The binding site on nuclear transport factor 2 from Anaeramoeba flamelloides poses a mixed chemical problem: hydrophobic side chains lie among acidic ones on a largely helical surface, bordered by a polar loop. A binder has to cover the nonpolar area without leaving nearby charges buried and unpaired. All structures here are computed, so every effect on binding is a prediction rather than a measurement.

Target sequence: MTDFEEIGKEFLSFYYDTFDNNREGLADLYQEESMLTYNGEQFKGQESILKKLTGLQFESIQHQLNDYQSHPSLQDSVLVSACGTIFIDKNENGINFSQVFLLAPVQGSNSYFIYNDIFSLNLN

Starting binder, a nanobody of 113 residues: DVQLVESGGGLVQPGGSLRLSCAASESIASIKFLAWYRQGPGEQRELVAVINRDNNTTYADSVKGRFTISRDNAKNMVYLLMSNLRPEDTAVYYCNRLLSRPWGQGTQVTVSS

Predicted starting complex, target first:
């Protein structure tokens, strides 16, 4: 497995585990230059993005990942694509989702942060 | 960049406990995410546990309730307390910043039945 494949897999595991168990723990993955589109609605910067994610109305959520892909991208970034199903409040009827992340290197560090985040529910 | 060195591995019987240590060359107080990973024989490296600056923790399902990650910013140390160890926990364990490279030497944990 190449570095970008390992980074993508590691990131998705951490992201969805943290999202499902303690969304506040995602804060430090986003920075001022980060942008989130959530079902067509745009948010920029760590504070705005976390306010959206922590403001989602449910008692429980579980992301079930069905497939993912990772590509190396410009300026040593990693493009990560994921799709799967979300189960809200333990409802047996899940909702399909797709999500794309662009992970950018943190300056002065050998680590990554979320530069772009595009989340879409697939309402069929 | 900070260097992280793993230690504390060894041979342990199933059901036993072991504490791994990760010594940092510089202050870890400002590091947002510190993590333990493991790689078993012929397997891909997997994320085991993460701790952030506020001591929020995240664990892989396979170790929840058995492993505890902690950080001691005063000593520049990260720990992994492993209890109720199983043969499938046998791996080389690595400490790193989340999503960071390169990897250290790691420390071998062997759970022998």

Numbering runs sequentially along each chain, not by an antibody scheme. At the start, the binder's CDR1 and CDR2 face the target's Phe14, Asp28 and Leu29, while CDR3 reaches from the helix bearing Glu6 and Glu10 to the loop around Asn110. Each round alters the parent sequence, meaning the best binder so far.

Round 1 combines Lys32Val, Leu99Phe and Pro102Ser, and binding to the target probably deteriorates. In the parent, CDR1's Lys32 rests against the target's Asp28. In CDR3, Leu99 nestles among the target's Ile7, Glu10, Phe11 and Tyr112, and Pro102 only grazes Asn110. The variant has no reliable modelled placement. Phenylalanine may be too bulky for the leucine's space, but the swaps cannot be judged separately. The parent stays.

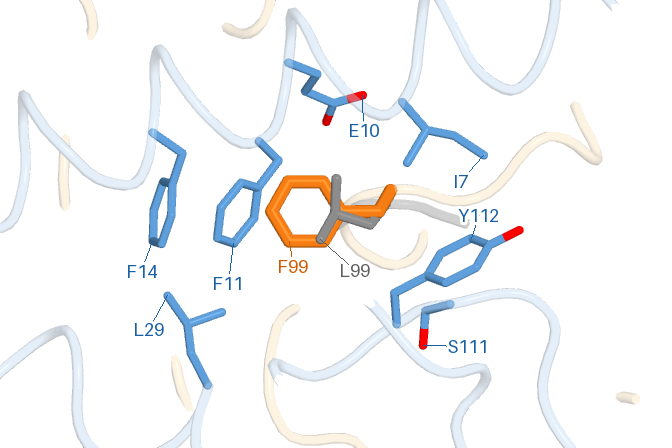
Leu99Phe near the target's Ile7, Glu10, Phe11 and Tyr112, with the old side chain in gray, the new one in orange and target residues in blue. Throughout, dashed lines are the polar contacts of just the one model drawn; only those that persist from model to model count as bonds in the text.

Round 2 places Ser30Gly, Asn52Leu and Leu98Phe on the binder, and predicted binding is sharply up on the parent. Position 30 in CDR1 has no stable target contact either way. In CDR2, Asn52 merely brushes the target's Gly25, whereas leucine lies against both Gly25 and Phe14. In CDR3, Phe98 keeps the leucine's contact with Phe14 and adds Glu10. Fuller nonpolar cover of Phe14 plausibly outweighs the losses, which include the hydrogen bond from the binder's Thr58 to the target's Thr18. No single swap can take the credit, and all three are carried forward.

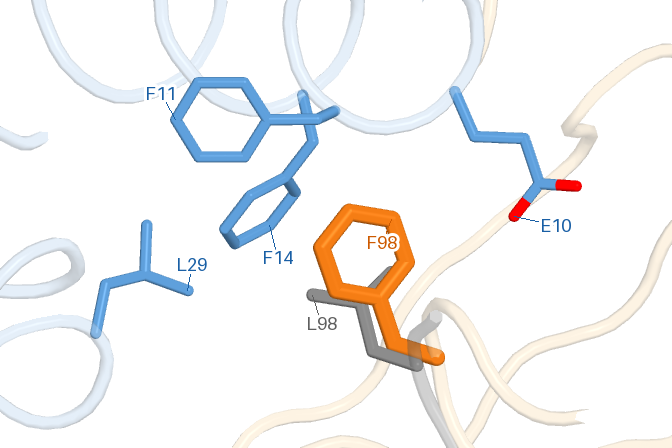
Leu98Phe beside the target's Glu10, Phe11, Phe14 and Leu29.

For Arg97Lys in round 3, the predicted result is improved binding. This CDR3 arginine makes only glancing contact with the target's Ser109 and Asn110, while lysine hydrogen-bonds to Ser109. The charge is unchanged, so the compact amine probably just suits the loop's geometry better. Lys97 joins the parent sequence.

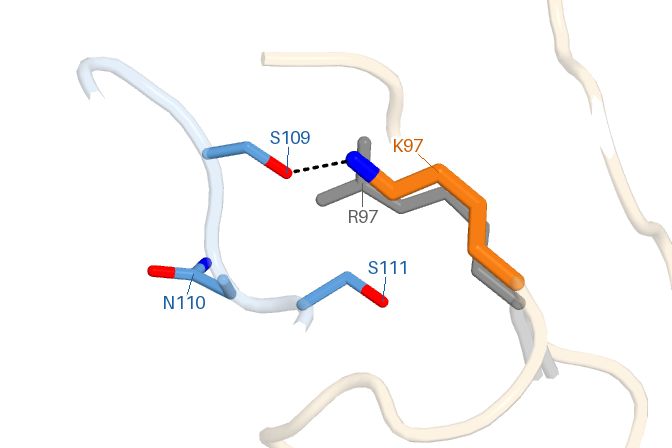
Arg97Lys beside the target's Ser109, Asn110 and Ser111.

Round 4's combination of Leu52Glu, Leu99Lys and Ser100Val is a heavy loser in predicted binding. The model finds no dependable arrangement for the complex. Charges replace the leucines that meet the target's Phe14 and Phe11, and valine lacks the hydroxyl with which CDR3's Ser100 bonds to the target's Asn110 backbone. Burying charge against aromatic rings is a likely cost, though it is not isolated here. The parent is retained.

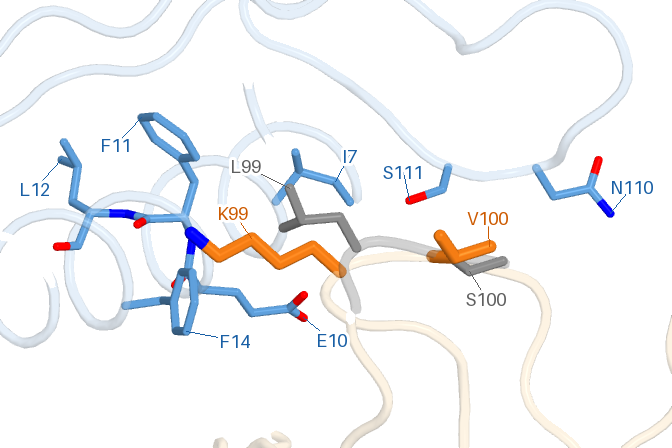
Leu99Lys and Ser100Val, laid onto the parent's pose, near the target's Ile7, Glu10, Phe11, Asn110 and Ser111.

With Arg53Asn, Leu99Ile and Pro102Ile in round 5, binding probably deteriorates severely. No convincing pose emerges. Asparagine cannot reproduce the salt bridge from CDR2's Arg53 to the target's Asp28, isoleucine branches closer to the backbone than Leu99, and losing Pro102 may loosen CDR3. Any of these could contribute, and none is kept.

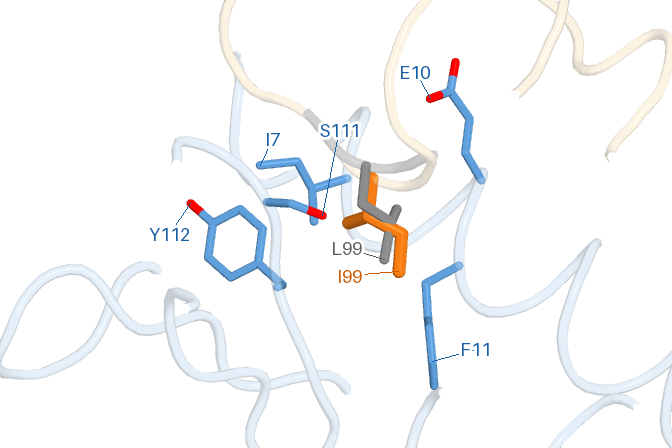
Leu99Ile among the target's Ile7, Glu10, Phe11 and Tyr112.

Round 6 puts Arg101Lys on the binder, and expected binding is far down on the parent. CDR3's Arg101 forms salt bridges with the target's Asp3, Glu6 and Glu10, lies along Ile7 and bonds to Asn110 through its backbone. With lysine, the binder has no well-defined position. Positive charge alone is apparently insufficient: arginine's longer reach and flat guanidinium group can engage several carboxylates at once. Arg101 stays.

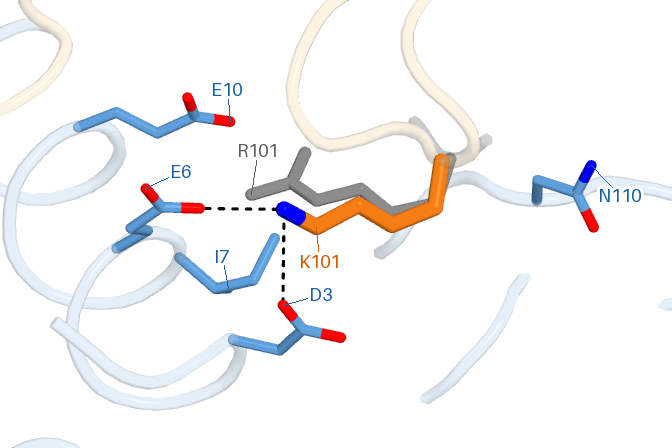
Arg101Lys near the target's Asp3, Glu6, Ile7, Glu10 and Asn110.

The predicted outcome of Arg53Asp in round 7 is much poorer binding. The salt bridge to the target's Asp28 gives way to two negative charges in close proximity, and the binder's framework Asp61 also ends up near the target's Asp17. Repulsion in place of attraction is the likely explanation, and the swap is dropped.

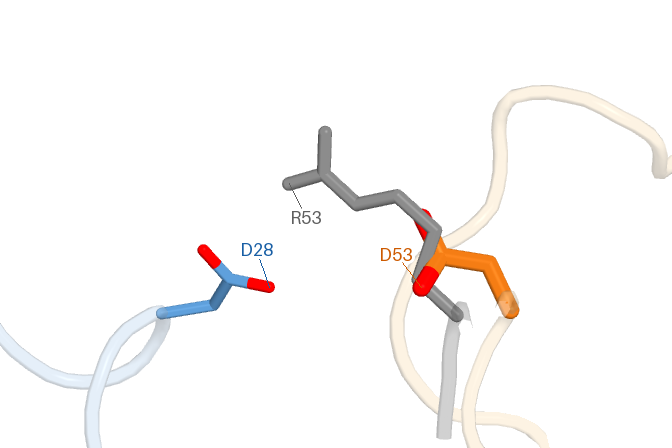
Arg53Asp opposite the target's Asp28.

Ser100His, in round 8, is roughly neutral for predicted binding. Histidine still touches the target's Asn110 and Ser111 but loses the serine's hydrogen bond to the Asn110 backbone. Elsewhere, the binder's framework Arg45 gains a salt bridge to the target's Glu6, while the binder's Asp1 loses its bond to Asn110. These changes may offset each other. The parent is unchanged.

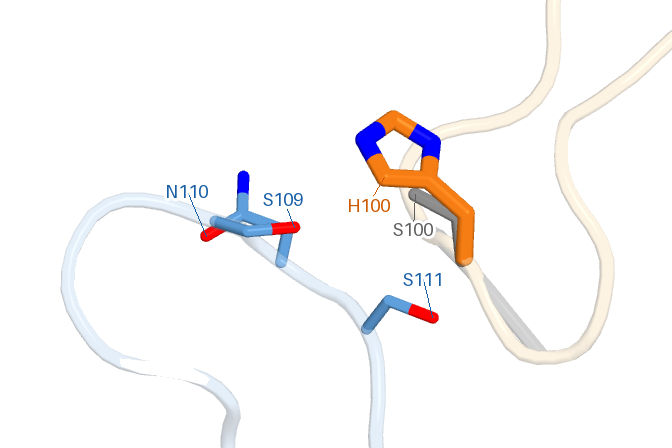
Ser100His beside the target's Ser109, Asn110 and Ser111.

For the Ser100Ala variant in round 9, binding probably persists at about the same level. Alanine keeps contact with the target's Asn110 but gives up the hydrogen bond and the contact with Ser111. Since both a larger and a smaller residue are tolerated, the serine hydroxyl appears dispensable. With no gain, Ser100 remains.

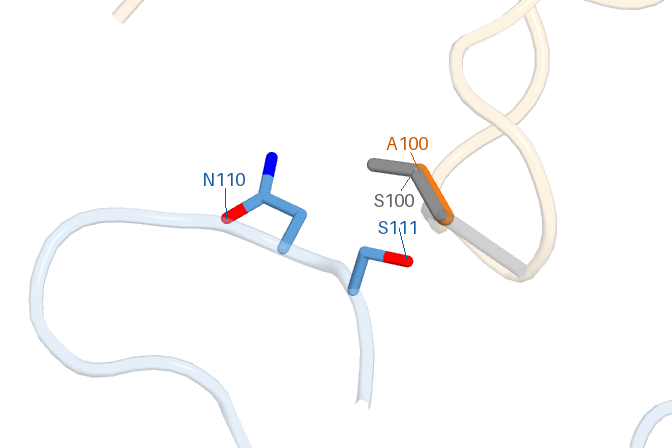
Ser100Ala beside the target's Asn110 and Ser111.

Round 10 brings Val50Ile, Leu99Met and Arg101Thr, and predicted binding is steeply down. The complex cannot be modelled with confidence. The first two swaps stay hydrophobic, at CDR2's contact with the target's Phe14 and CDR3's contact with Phe11. Short, neutral threonine, however, cannot form the arginine's salt bridges. Given round 6, that loss could suffice, leaving the other swaps unresolved. The set is discarded.

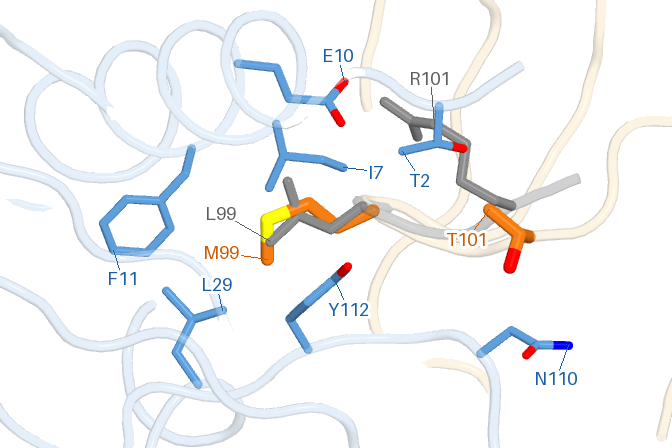
Leu99Met and Arg101Thr near the target's Ile7, Glu10, Phe11, Asn110 and Tyr112.

For Arg101Gln in round 11, the prediction is far poorer binding. Again no trustworthy pose is found. Glutamine can donate hydrogen bonds but offers no charge to the target's Asp3, Glu6 and Glu10. Together with the lysine result, this suggests that the position needs both arginine's charge and its shape, and the parent stands.

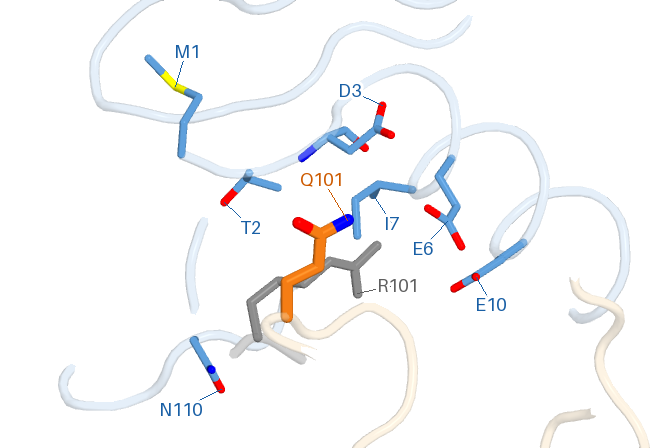
Arg101Gln near the target's Asp3, Glu6, Ile7, Glu10 and Asn110.

Phe33Tyr, in round 12, is a winner in predicted binding. This CDR1 ring keeps its contacts with the target's Phe14, Asp28 and Leu29, and the added hydroxyl hydrogen-bonds to the backbone of Gly25 and Asp28. Tyrosine thus seems to satisfy polar groups at the rim of the patch without sacrificing nonpolar cover. The binder's Arg45 also pairs with the target's Glu6, and its Leu99 gains a backbone hydrogen bond with Tyr112. Tyr33 enters the parent sequence.

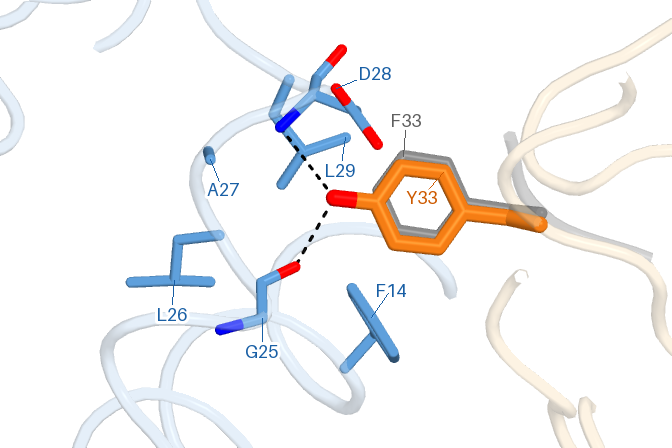
Phe33Tyr against the target's Phe14, Gly25, Asp28 and Leu29.

With Tyr33Thr in round 13, binding probably weakens greatly. Threonine scarcely reaches the target's Asp28, and both the contacts with Phe14 and Leu29 and the bonds to the target backbone disappear. A hydroxyl seems of little use without the ring that fills the space and positions it. Tyr33 is kept.

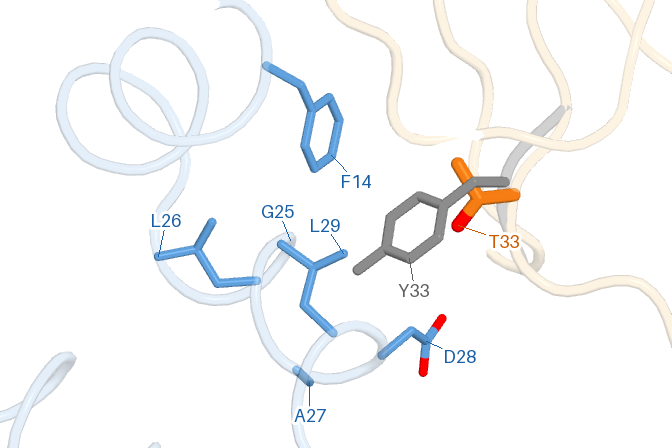
Tyr33Thr near the target's Phe14, Gly25, Asp28 and Leu29.

Round 14 repeats Arg101Lys, now alongside Tyr33, and computed binding is far below the parent's. Arginine here bridges the target's Glu6 and Glu10, whereas the lysine variant again lacks a settled pose. The CDR1 improvement evidently does not compensate, so arginine stays.

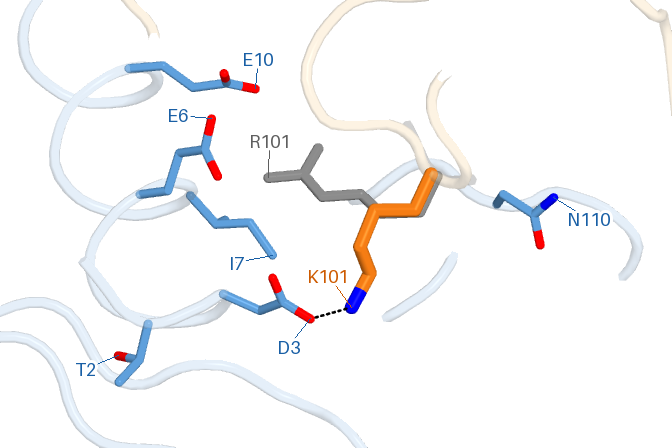
Arg101Lys near the target's Glu6, Ile7, Glu10 and Asn110.

The expected result of Tyr33Leu, Leu52Glu and Leu99Arg in round 15 is much poorer binding. No credible placement is obtained. Leucine lacks the tyrosine's ring and hydroxyl, and charges again replace the leucines facing the target's Phe14 and Phe11. Each is a plausible liability, but their shares are unknown. The parent is retained.

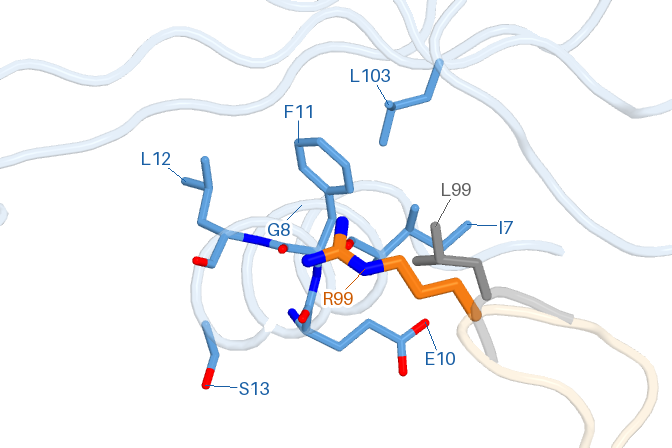
Leu99Arg, laid onto the parent's pose, near the target's Ile7, Glu10 and Phe11.

Phe98Ile, in round 16, loses by a wide margin in predicted binding. Phenylalanine spans the target's Glu10, Phe14 and Leu29, but isoleucine touches only Phe14, and the binder's Leu52 also loses its contact with Phe14. Hydrophobicity alone appears insufficient, with the broad ring filling space that a smaller, branched side chain cannot. Phe98 remains.

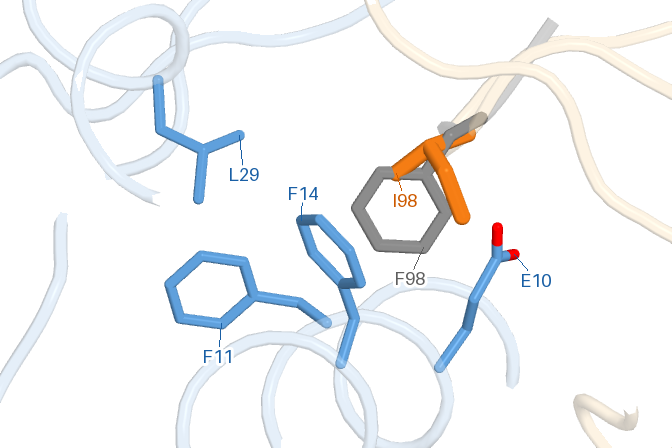
Phe98Ile beside the target's Glu10, Phe11, Phe14 and Leu29.

The best design overall comes from round 12 and carries Ser30Gly, Phe33Tyr, Asn52Leu, Arg97Lys and Leu98Phe. Its interface is modelled with confidence, and its predicted binding is far better than that of the starting binder.

Final sequence: DVQLVESGGGLVQPGGSLRLSCAASESIAGIKYLAWYRQGPGEQRELVAVILRDNNTTYADSVKGRFTISRDNAKNMVYLLMSNLRPEDTAVYYCNKFLSRPWGQGTQVTVSS

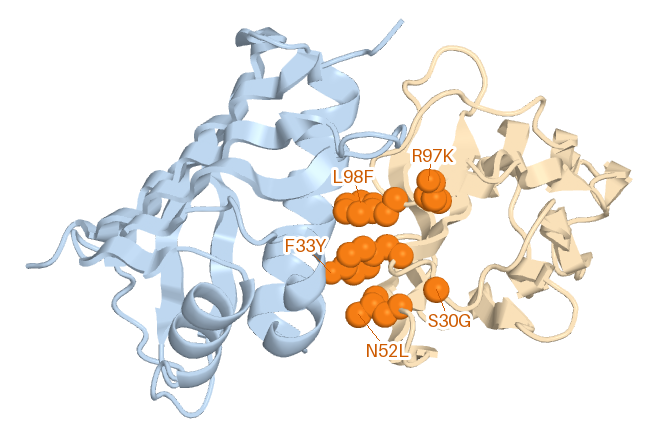
The whole final complex, with the target in pale blue, the binder in pale orange and the side chains that differ from the start as orange spheres.

For this target, the predictions favor aromatic cover of Phe14 and Leu29 by the binder's Tyr33 and Phe98, with the tyrosine hydroxyl reaching the target backbone. Leucines at binder positions 52 and 99 extend the nonpolar contact, although both are varied only in combination with other swaps. The target's acids are best met by arginine, at binder position 101 for Glu6 and Glu10 and at 53 for Asp28. Along the polar loop, lysine is preferred to arginine at binder position 97, while position 100 accepts serine, alanine or histidine. The predictions argue against replacing Arg101, even with lysine, against placing an acid opposite the target's Asp28, and against trading the rings at 33 and 98 for small branched side chains. More tentatively, they disfavor charges at 52 and 99.